# Minibinder variants against ribosomal RNA small subunit methyltransferase A

The target is ribosomal RNA small subunit methyltransferase A from unclassified Elusimicrobiota.

Target sequence (possibly a single domain): MPKYSQVFLNDKDICARIAAALEGASFDRLVEIGPGGGALTDFLFPEYGGRMCAVEIDKRLVPGLNAKFPGLEIVNTDFLHADLEKIAGPGKTAFIGNLPYECATPILEKTLLFAGLELAVFMFQKEVAHKILSAPGGPDYGYLTLLTGCRASSELLMEIKAESFQPVPAVDSSVVVFRPRRYFSDKAEELRVLNLVKKAFLHRRKTLVNSLALCGIDKAAAAAAVAQAGFKLNARPQEIPLDGFVRLAGLLAGK

Starting binder: FEDQWDYVGRVLYRKGRKYWERFPDDEMVKIYKKQFMEALEAKAYYELYMRYLQLKRYAQRLK

Structure prediction before any mutation:
């Protein structure tokens, strides 16, 4: 039932602009995710071909890519199941891709966890990009916002109208640039905070206290922690910035 | 100055500037700089990237 949604980019100005974003960092290796017919690859291979790899899940596209880009390293696999240490090798790695929309979030999460990450340039559906780029209080602010914010800085590169693709998708797209920025030095602390965030947003229409209580946290303890962290008892999860969740996680630790 | 451009414009300008400041008297660098700046001001991103690469490749051969 769920299938890979692949939309081929066919505007050379857009492809050049996306490829040019890679000049914003210095890296040893480039990994292109989902090259498809090679529209973006046309701009990457001349500059990076000696130190890049393309990961393509659709084996039917591999012969065409081999013919168009002699010597390009192509790995026919699902990126989500790929060993990134093996594909990227040692050193600093940039990732770039017009991501399959149904897999874009898990691909982003996997990429942001990769220790060798130096830069990522990804295209998403506009609403996914809105979640990533949200500020506290916004309707799209949530778990993806905070997960990304713990691991990277994010900057909107461009928005792309649906008409620039073939076939024309239902929604517009956005390209986002990510740079590694680790909020937490301790992975256990990060996990604890992100687990709390996940619980908080499970019932996002509820108050934070009630959402946490529905996830098994004692309601009185949740209320006390929310107040001690400096928030109103009727605050909703969308109102809590990352440092607020850090304070809440600390106050709820060992409870 | 740079805050008037988007991400790509800022990045390519900063990188290009290093080349034309390093070789200010090279006649081809002057020509490539002019072409780059025209593309940047026009927000012609395909031309901008091609002119950036042209400048980069030439400047790298100089040292």
């Amino acid at each position: 039932m769920p299938k890979y949604s692949q939309v081929f980019l066919n505007d050379k100005d857009i492809c050049a602009r996306i490829a040019a974003a890679l000049e914003g960092a210095s890296f040893d290796r480039l990994v292109e995710i989902g090259p498809g017919g090679g529209a973006l690859t046309d701009f990457l291979f001349p500059e990076y071909g000696g130190r890049m790899c393309a990961v393509e899940i659709d084996k039917r596209l591999v012969p065409g890519l081999n013919a168009k880009f002699p010597g390009l390293e192509i790995v026919n696999t699902d990126f989500l199941h790929a060993d990134l240490e093996k594909i990227a090798g040692p050193g600093k790695t940039a990732f770039i891709g017009n991501l399959p929309y149904e897999c874009a979030t898990p691909i982003l999460e996997k990429t942001l966890l990769f220790a060798g990450l130096e830069l990522a340039v990804f295209m998403f559906q506009k609403e996914v990009a809105h979640k990533i780029l949200s500020a506290p209080g916004g309707p799209d602010y949530g778990y993806l916002t905070l997960l990304t914010g713990c691991r990277a800085s994010s900057e909107l590169l461009m928005e792309i109208k649906a008409e620039s693709f073939q076939p024309v998708p239902a929604v517009d797209s956005s390209v986002v640039v990510f740079r590694p920025r680790r909020y937490f030095s301790d992975k256990a602390e990060e996990l604890r905070v992100l687990n709390l965030v996940k619980k908080a947003f499970l019932h996002r229409r509820k108050t934070l206290v009630n959402s946490l209580a529905l996830c098994g946290i004692d309601k009185a303890a949740a209320a006390a922690a929310v107040a001690q962290a400096g928030f109103k008892l009727n605050a909703r999860p969308q109102e809590i910035p990352l440092d607020g969740f850090v304070r809440l996680a600390g106050l709820l630790a060992g409870k | 100055f740079e805050d008037q451009w988007d991400y790509v414009g800022r990045v390519l300008y900063r990188k290009g500037r290093k080349y034309w400041e390093r070789f200010p008297d090279d006649e081809m660098v002057k020509i490539y700089k002019k072409q780059f700046m025209e593309a940047l001001e026009a927000k012609a991103y395909y031309e901008l990237y091609m002119r950036y690469l042209q400048l980069k490749r030439y400047a790298q051969r100089l040292k």

All structures and binding effects described here are computational predictions that only experiments could confirm.

## Round 1

Changing binder Asp6 to Glu, Tyr46 to Trp and Met50 to Ala is predicted to be strongly deleterious, so the starting design remains the baseline. There, Asp6 pairs with target Arg17, while Tyr46 and Met50 in helix 3 rest against target Phe43. Alanine may leave that ring exposed, but the variant cannot be placed reliably, and the edits' effects cannot be separated.

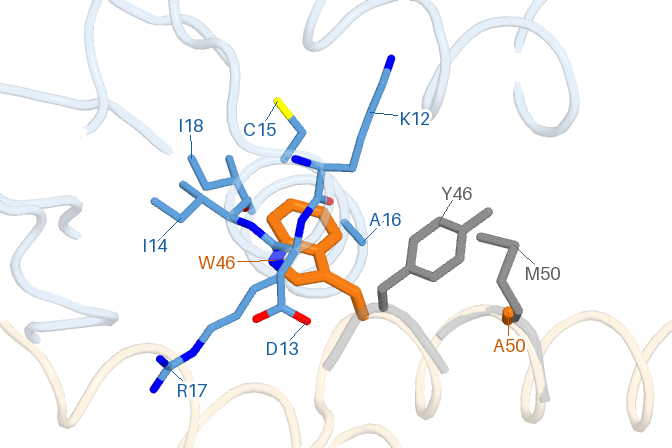
Tyr46 to Trp and Met50 to Ala are overlaid on the baseline pose near target Lys12, Asp13 and Ala16, with old side chains gray, new ones orange and target residues blue. Throughout, dashed lines are the polar contacts of just the one model drawn; the text counts only contacts that most of the models share.

## Round 2

Tyr7 to Ile with Arg57 to Glu is expected to hurt severely, and neither edit is kept. Baseline Tyr7, in helix 1, contacts target Ala21, Glu155, Leu157 and Val177 and hydrogen-bonds to target Arg179. Binder Arg57 forms a salt bridge with target Glu47. No dependable complex emerges, plausibly because isoleucine cannot supply the hydrogen bond and glutamate turns attraction into repulsion.

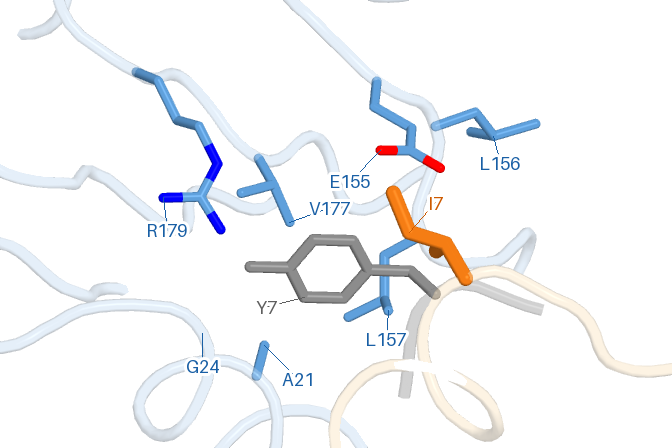
Tyr7 to Ile is overlaid on the baseline pose near target Glu155, Leu157 and Arg179.

## Round 3

Tyr7 to Leu with Val11 to Ile is predicted to be beneficial, giving a new baseline. Leu7 still touches target Glu155 and Leu157 but loses the bond to target Arg179. Ile11, like valine, lies against target Glu23 and Gly24. Binder Lys56 gains packing against target Glu23, but other packing is lost, so the contacts do not clearly explain the improvement.

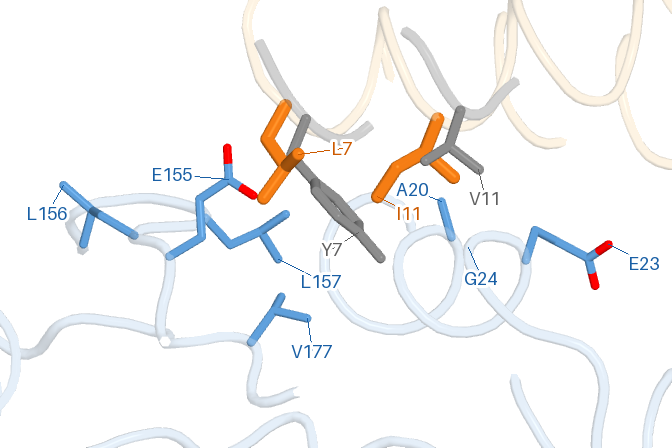
Tyr7 to Leu and Val11 to Ile appear with target Glu23, Gly24, Glu155 and Leu157.

## Round 4

Together, Val8 to Leu and Tyr45 to His are predicted to be very harmful, and the baseline stands. Both original residues lean on target Arg17, and Val8 also reaches target Leu157. Leucine may crowd this space and histidine may cover the arginine less well, although the variant's placement is uncertain.

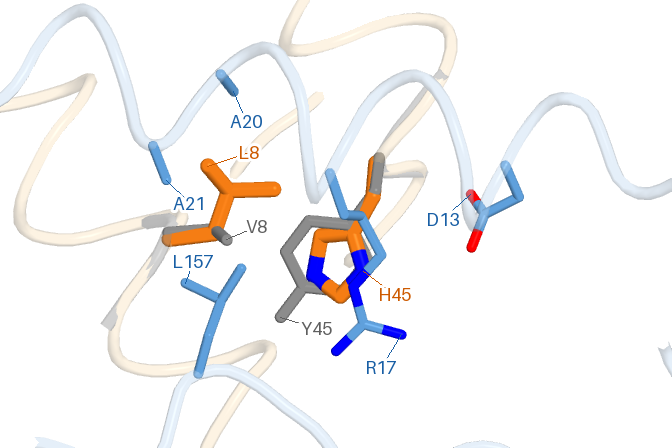
Val8 to Leu and Tyr45 to His are overlaid on the baseline pose near target Asp13, Arg17 and Leu157.

## Round 5

Arg10 to Lys with Leu12 to Lys is expected to hurt greatly and is not carried forward. In the baseline, Arg10 pairs with target Glu155, and Leu12 covers target Ala20 and Glu23. No reliable pose is found. Lysine preserves the charge at position 10 but changes its geometry, and at position 12 it may disrupt nonpolar packing.

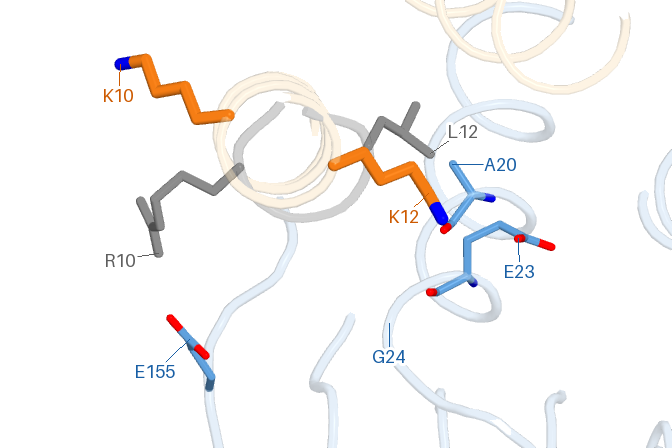
Arg10 to Lys and Leu12 to Lys are overlaid on the baseline pose near target Ala20, Glu23 and Glu155.

## Round 6

Changing Val8 to Thr and Ile11 to Val is predicted to be helpful, and both edits enter the baseline. Thr8 gives up contact with target Leu157 but adds a hydrogen bond to target Arg17. Position 11 keeps its partners, and binder Tyr46 regains contact with target Ala16. Threonine offers a hydroxyl on a valine-like frame, which may suit the neighboring arginine, though its contribution is not isolated.

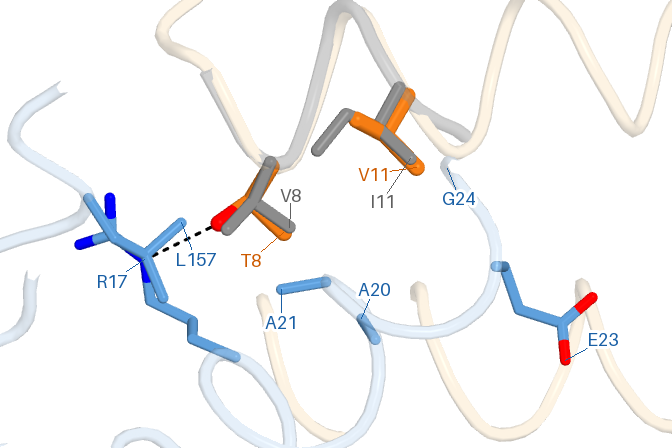
Val8 to Thr and Ile11 to Val appear with target Arg17, Glu23, Gly24 and Leu157.

## Round 7

Trp5 to Leu, Leu7 to Tyr and Lys15 to Gln are jointly expected to help, and this variant becomes the baseline. Tyr7 recovers its contact with target Ala21 and its hydrogen bond to target Arg179. Gln15 rests against target Glu23 without lysine's salt bridge, while loop position 5 makes no lasting contact before or after. Tyrosine's reach and hydroxyl are a plausible, unproven source of the gain.

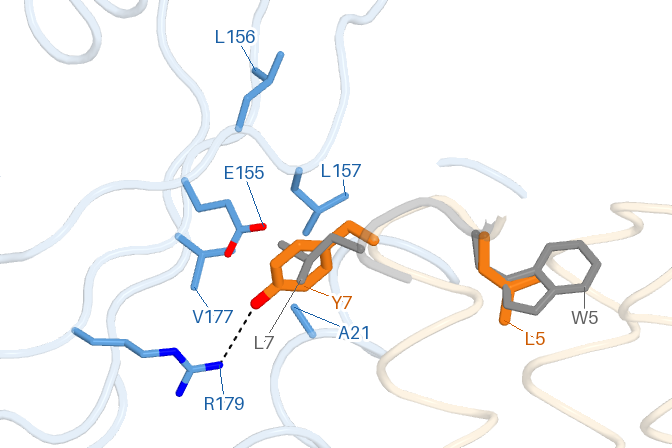
Leu7 to Tyr and Trp5 to Leu appear with target Ala21, Leu157, Val177 and Arg179.

## Round 8

Combining Leu12 to Phe, Tyr45 to Gln and Tyr46 to Phe is predicted to be highly deleterious, leaving the baseline unchanged. Leu12 originally meets target Ala20 and Glu23, while the two tyrosines together cover target Lys12, Asp13, Arg17 and Phe43. Added bulk at position 12 or the lost ring at position 45 could spoil this fit, but no trustworthy pose is available to check.

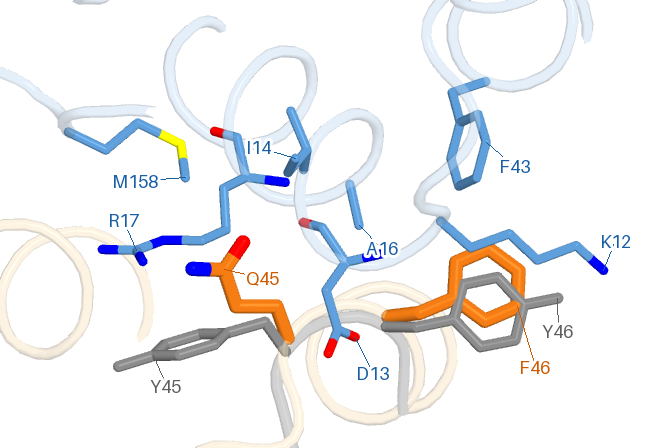
Tyr45 to Gln and Tyr46 to Phe are overlaid on the baseline pose near target Lys12, Asp13, Arg17 and Phe43.

## Round 9

Tyr45 to Glu, Tyr52 to Arg and Arg57 to His are expected to hurt badly as a set and are dropped. Baseline Tyr45 touches target Asp13 and Arg17, Tyr52 hydrogen-bonds to target Glu23, and Arg57 pairs with target Glu47. The new contacts are uncertain. Glutamate may repel target Asp13, and mostly uncharged histidine probably cannot sustain the salt bridge.

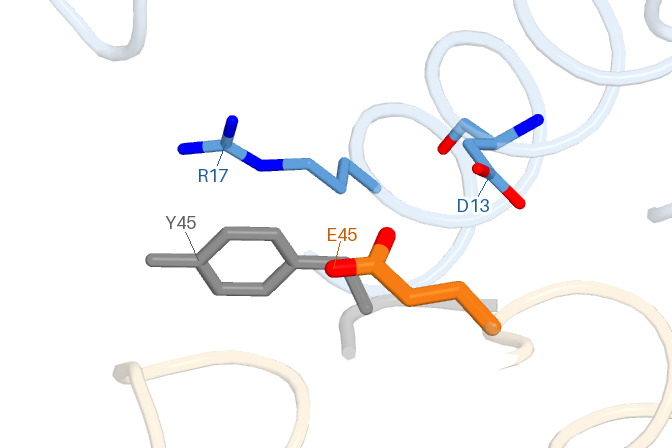
Tyr45 to Glu appears with target Asp13 and Arg17.

## Round 10

A variant with Gly16 to Ala, Glu38 to Lys and Met50 to Lys is predicted to be very harmful, so the baseline holds. Of the original residues, only Met50 steadily touches the target, at Phe43. Placing a charge against that ring is the likeliest problem, though the complex is not confidently modelled.

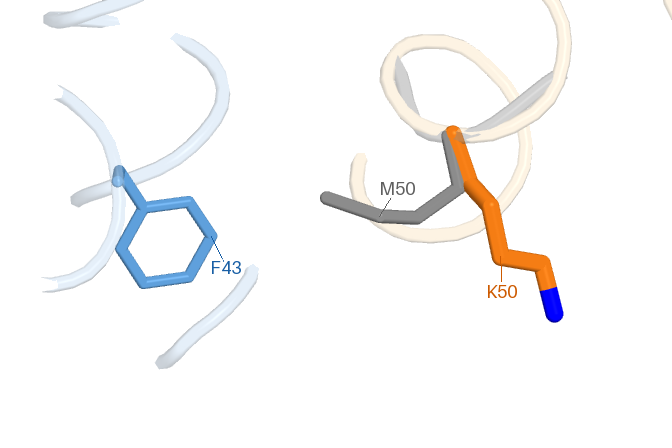
Met50 to Lys is overlaid on the baseline pose beside target Phe43.

## Round 11

Glu27 to Lys with Met50 to Lys is predicted to be strongly deleterious and is discarded. Glu27, in binder helix 2, has no persistent target contact, and the variant again lacks a reliable pose. This adds to the suspicion that methionine's packing against target Phe43 matters.

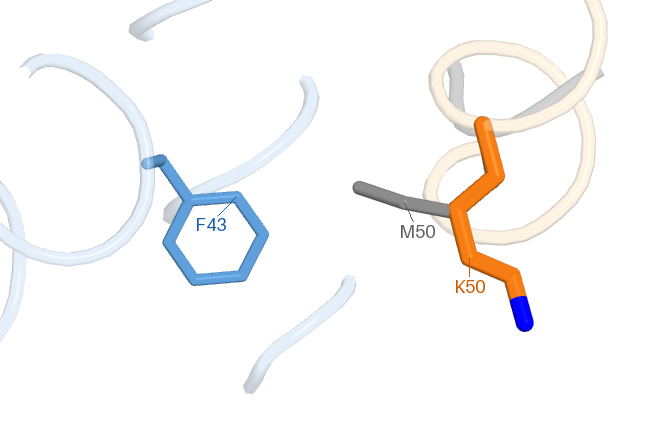
Met50 to Lys is shown with target Phe43, using the baseline pose.

## Round 12

Pairing Val11 to Ile with Met50 to Lys is expected to hurt severely, and the baseline is retained. Val11 originally touches target Glu23 and Met50 touches target Phe43, but the variant's contacts are unresolved. Isoleucine was accommodated in round 3, whereas every Lys50 variant fares very poorly. Lysine is therefore the probable cause, although it is not tested alone.

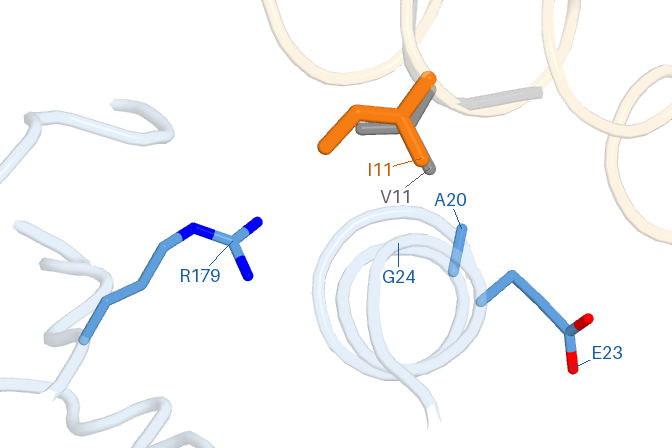
Val11 to Ile is overlaid on the baseline pose near target Ala20, Glu23 and Gly24.

## Round 13

Asp6 to Trp, Gln15 to His and Tyr45 to Ser are together predicted to be harmful and are not kept. Trp6 only grazes target Arg17, where aspartate formed a salt bridge, and binder Thr8 loses its hydrogen bond there. Ser45 retains target Arg17 but loses target Asp13, while His15 shifts from target Glu23 to Gly24. Poorer polar pairing around the arginine may explain the decline.

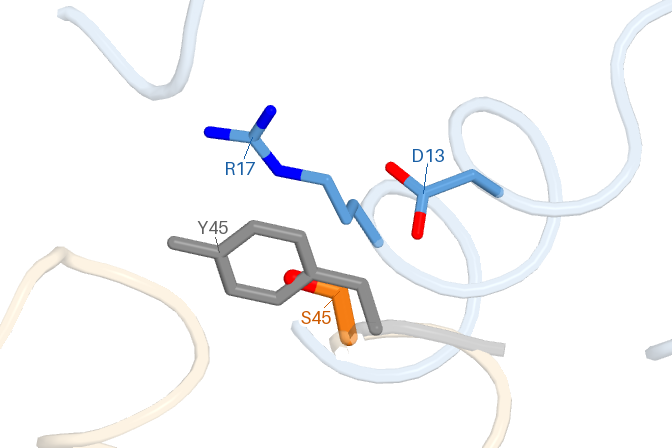
Tyr45 to Ser appears with target Asp13 and Arg17.

## Round 14

Thr8 to Gln with Tyr52 to Lys is expected to hurt greatly, so the baseline stays. The edits remove hydroxyl-bearing residues that hydrogen-bond to target Arg17 and Glu23, respectively. Both replacements could form polar contacts, yet no convincing pose results, suggesting that shape matters alongside polarity.

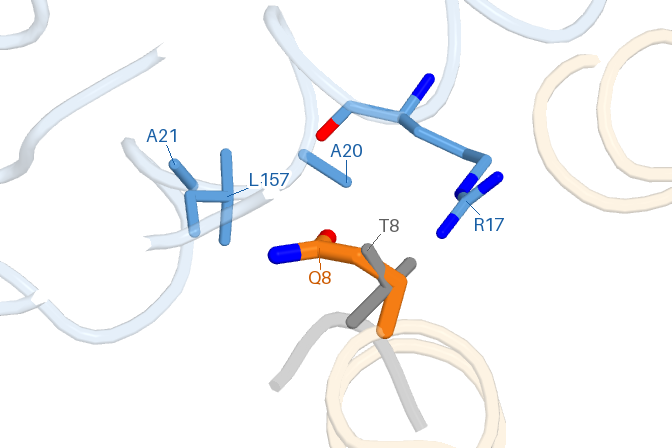
Thr8 to Gln appears with target Arg17, Ala20, Ala21 and Leu157.

## Round 15

Changing Tyr7 to Gln and Tyr46 to Thr is predicted to be deleterious, and neither edit is adopted. Gln7 hydrogen-bonds to target Glu155 and touches target Leu157, but loses target Ala21, Val177 and Arg179. Thr46 adds hydrogen bonds to target Lys12 and Asp13 and still meets target Phe43. The new bonds apparently do not compensate for the lost aromatic packing.

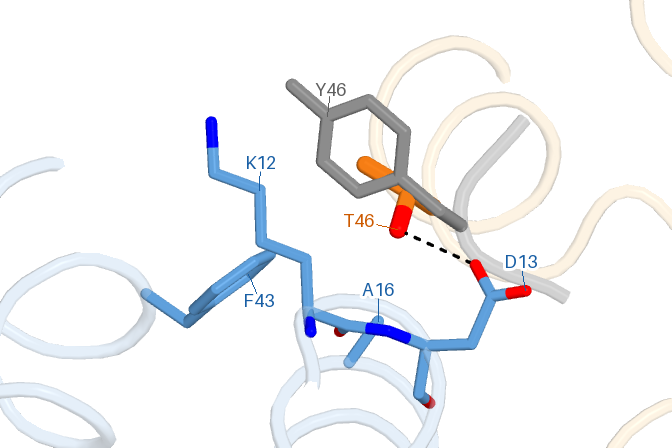
Tyr46 to Thr appears with target Lys12, Asp13, Ala16 and Phe43.

## Round 16

Tyr7 to Met, Tyr46 to Trp and Tyr49 to Val are collectively predicted to be very harmful, leaving the baseline in place. Met7 loses target Ala21 and Arg179. Val49 reaches only target Ala16, whereas tyrosine also covered target Ala19, Ala20 and Phe43. Binder positions 46, 49 and 50 all lose contact with target Phe43, which likely undermines a hydrophobic anchor.

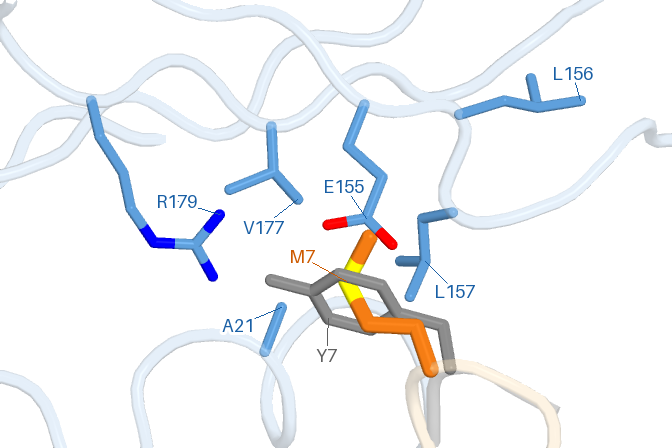
Tyr7 to Met appears with target Glu155, Leu157, Val177 and Arg179.

## Best design and target preferences

The best design comes from round 7. Relative to the start, it carries Trp5 to Leu, Val8 to Thr and Lys15 to Gln, a combination predicted to be strongly beneficial, and its interface is confidently modelled.

Final binder: FEDQLDYTGRVLYRQGRKYWERFPDDEMVKIYKKQFMEALEAKAYYELYMRYLQLKRYAQRLK

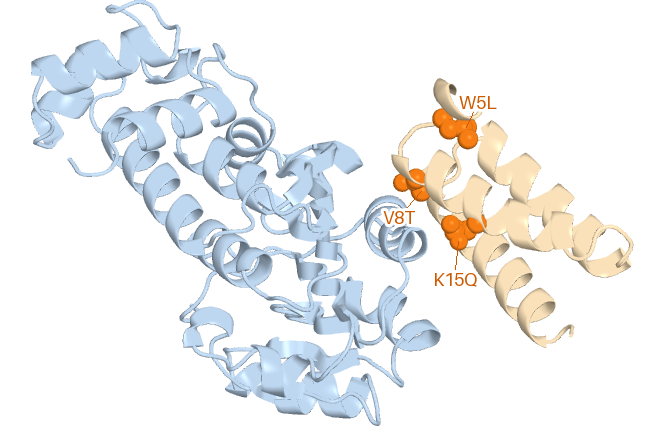
The final complex shows the target in pale blue and the binder in pale orange, with side chains that differ from the start as orange spheres.

The predictions favor an interface carried by binder helices 1 and 3, although individual preferences are inferred from combined edits. In and just before helix 1, they favor acidic Asp6 and small, hydroxyl-bearing Thr8 beside target Arg17, with Tyr7 spanning target Leu157 and Val177 to reach target Arg179. Leucine is also workable at position 7. Binder Arg10 supplies a positive charge for target Glu155, while aliphatic Val11 and Leu12 and polar Gln15 lie against target Glu23.

In helix 3, the predictions favor aromatic Tyr45 over target Asp13 and Arg17, and a hydrophobic cluster of Tyr46, Tyr49 and Met50 around target Phe43. Binder Tyr52, Lys56 and Arg57 provide a hydrogen bond and positive charges for target Glu23 and Glu47. The changes to avoid appear to be lysine at positions 12 and especially 50, longer side chains at 8, loss of charge at 6 or 57, and replacement of the tyrosines at 45, 46, 49 and 52.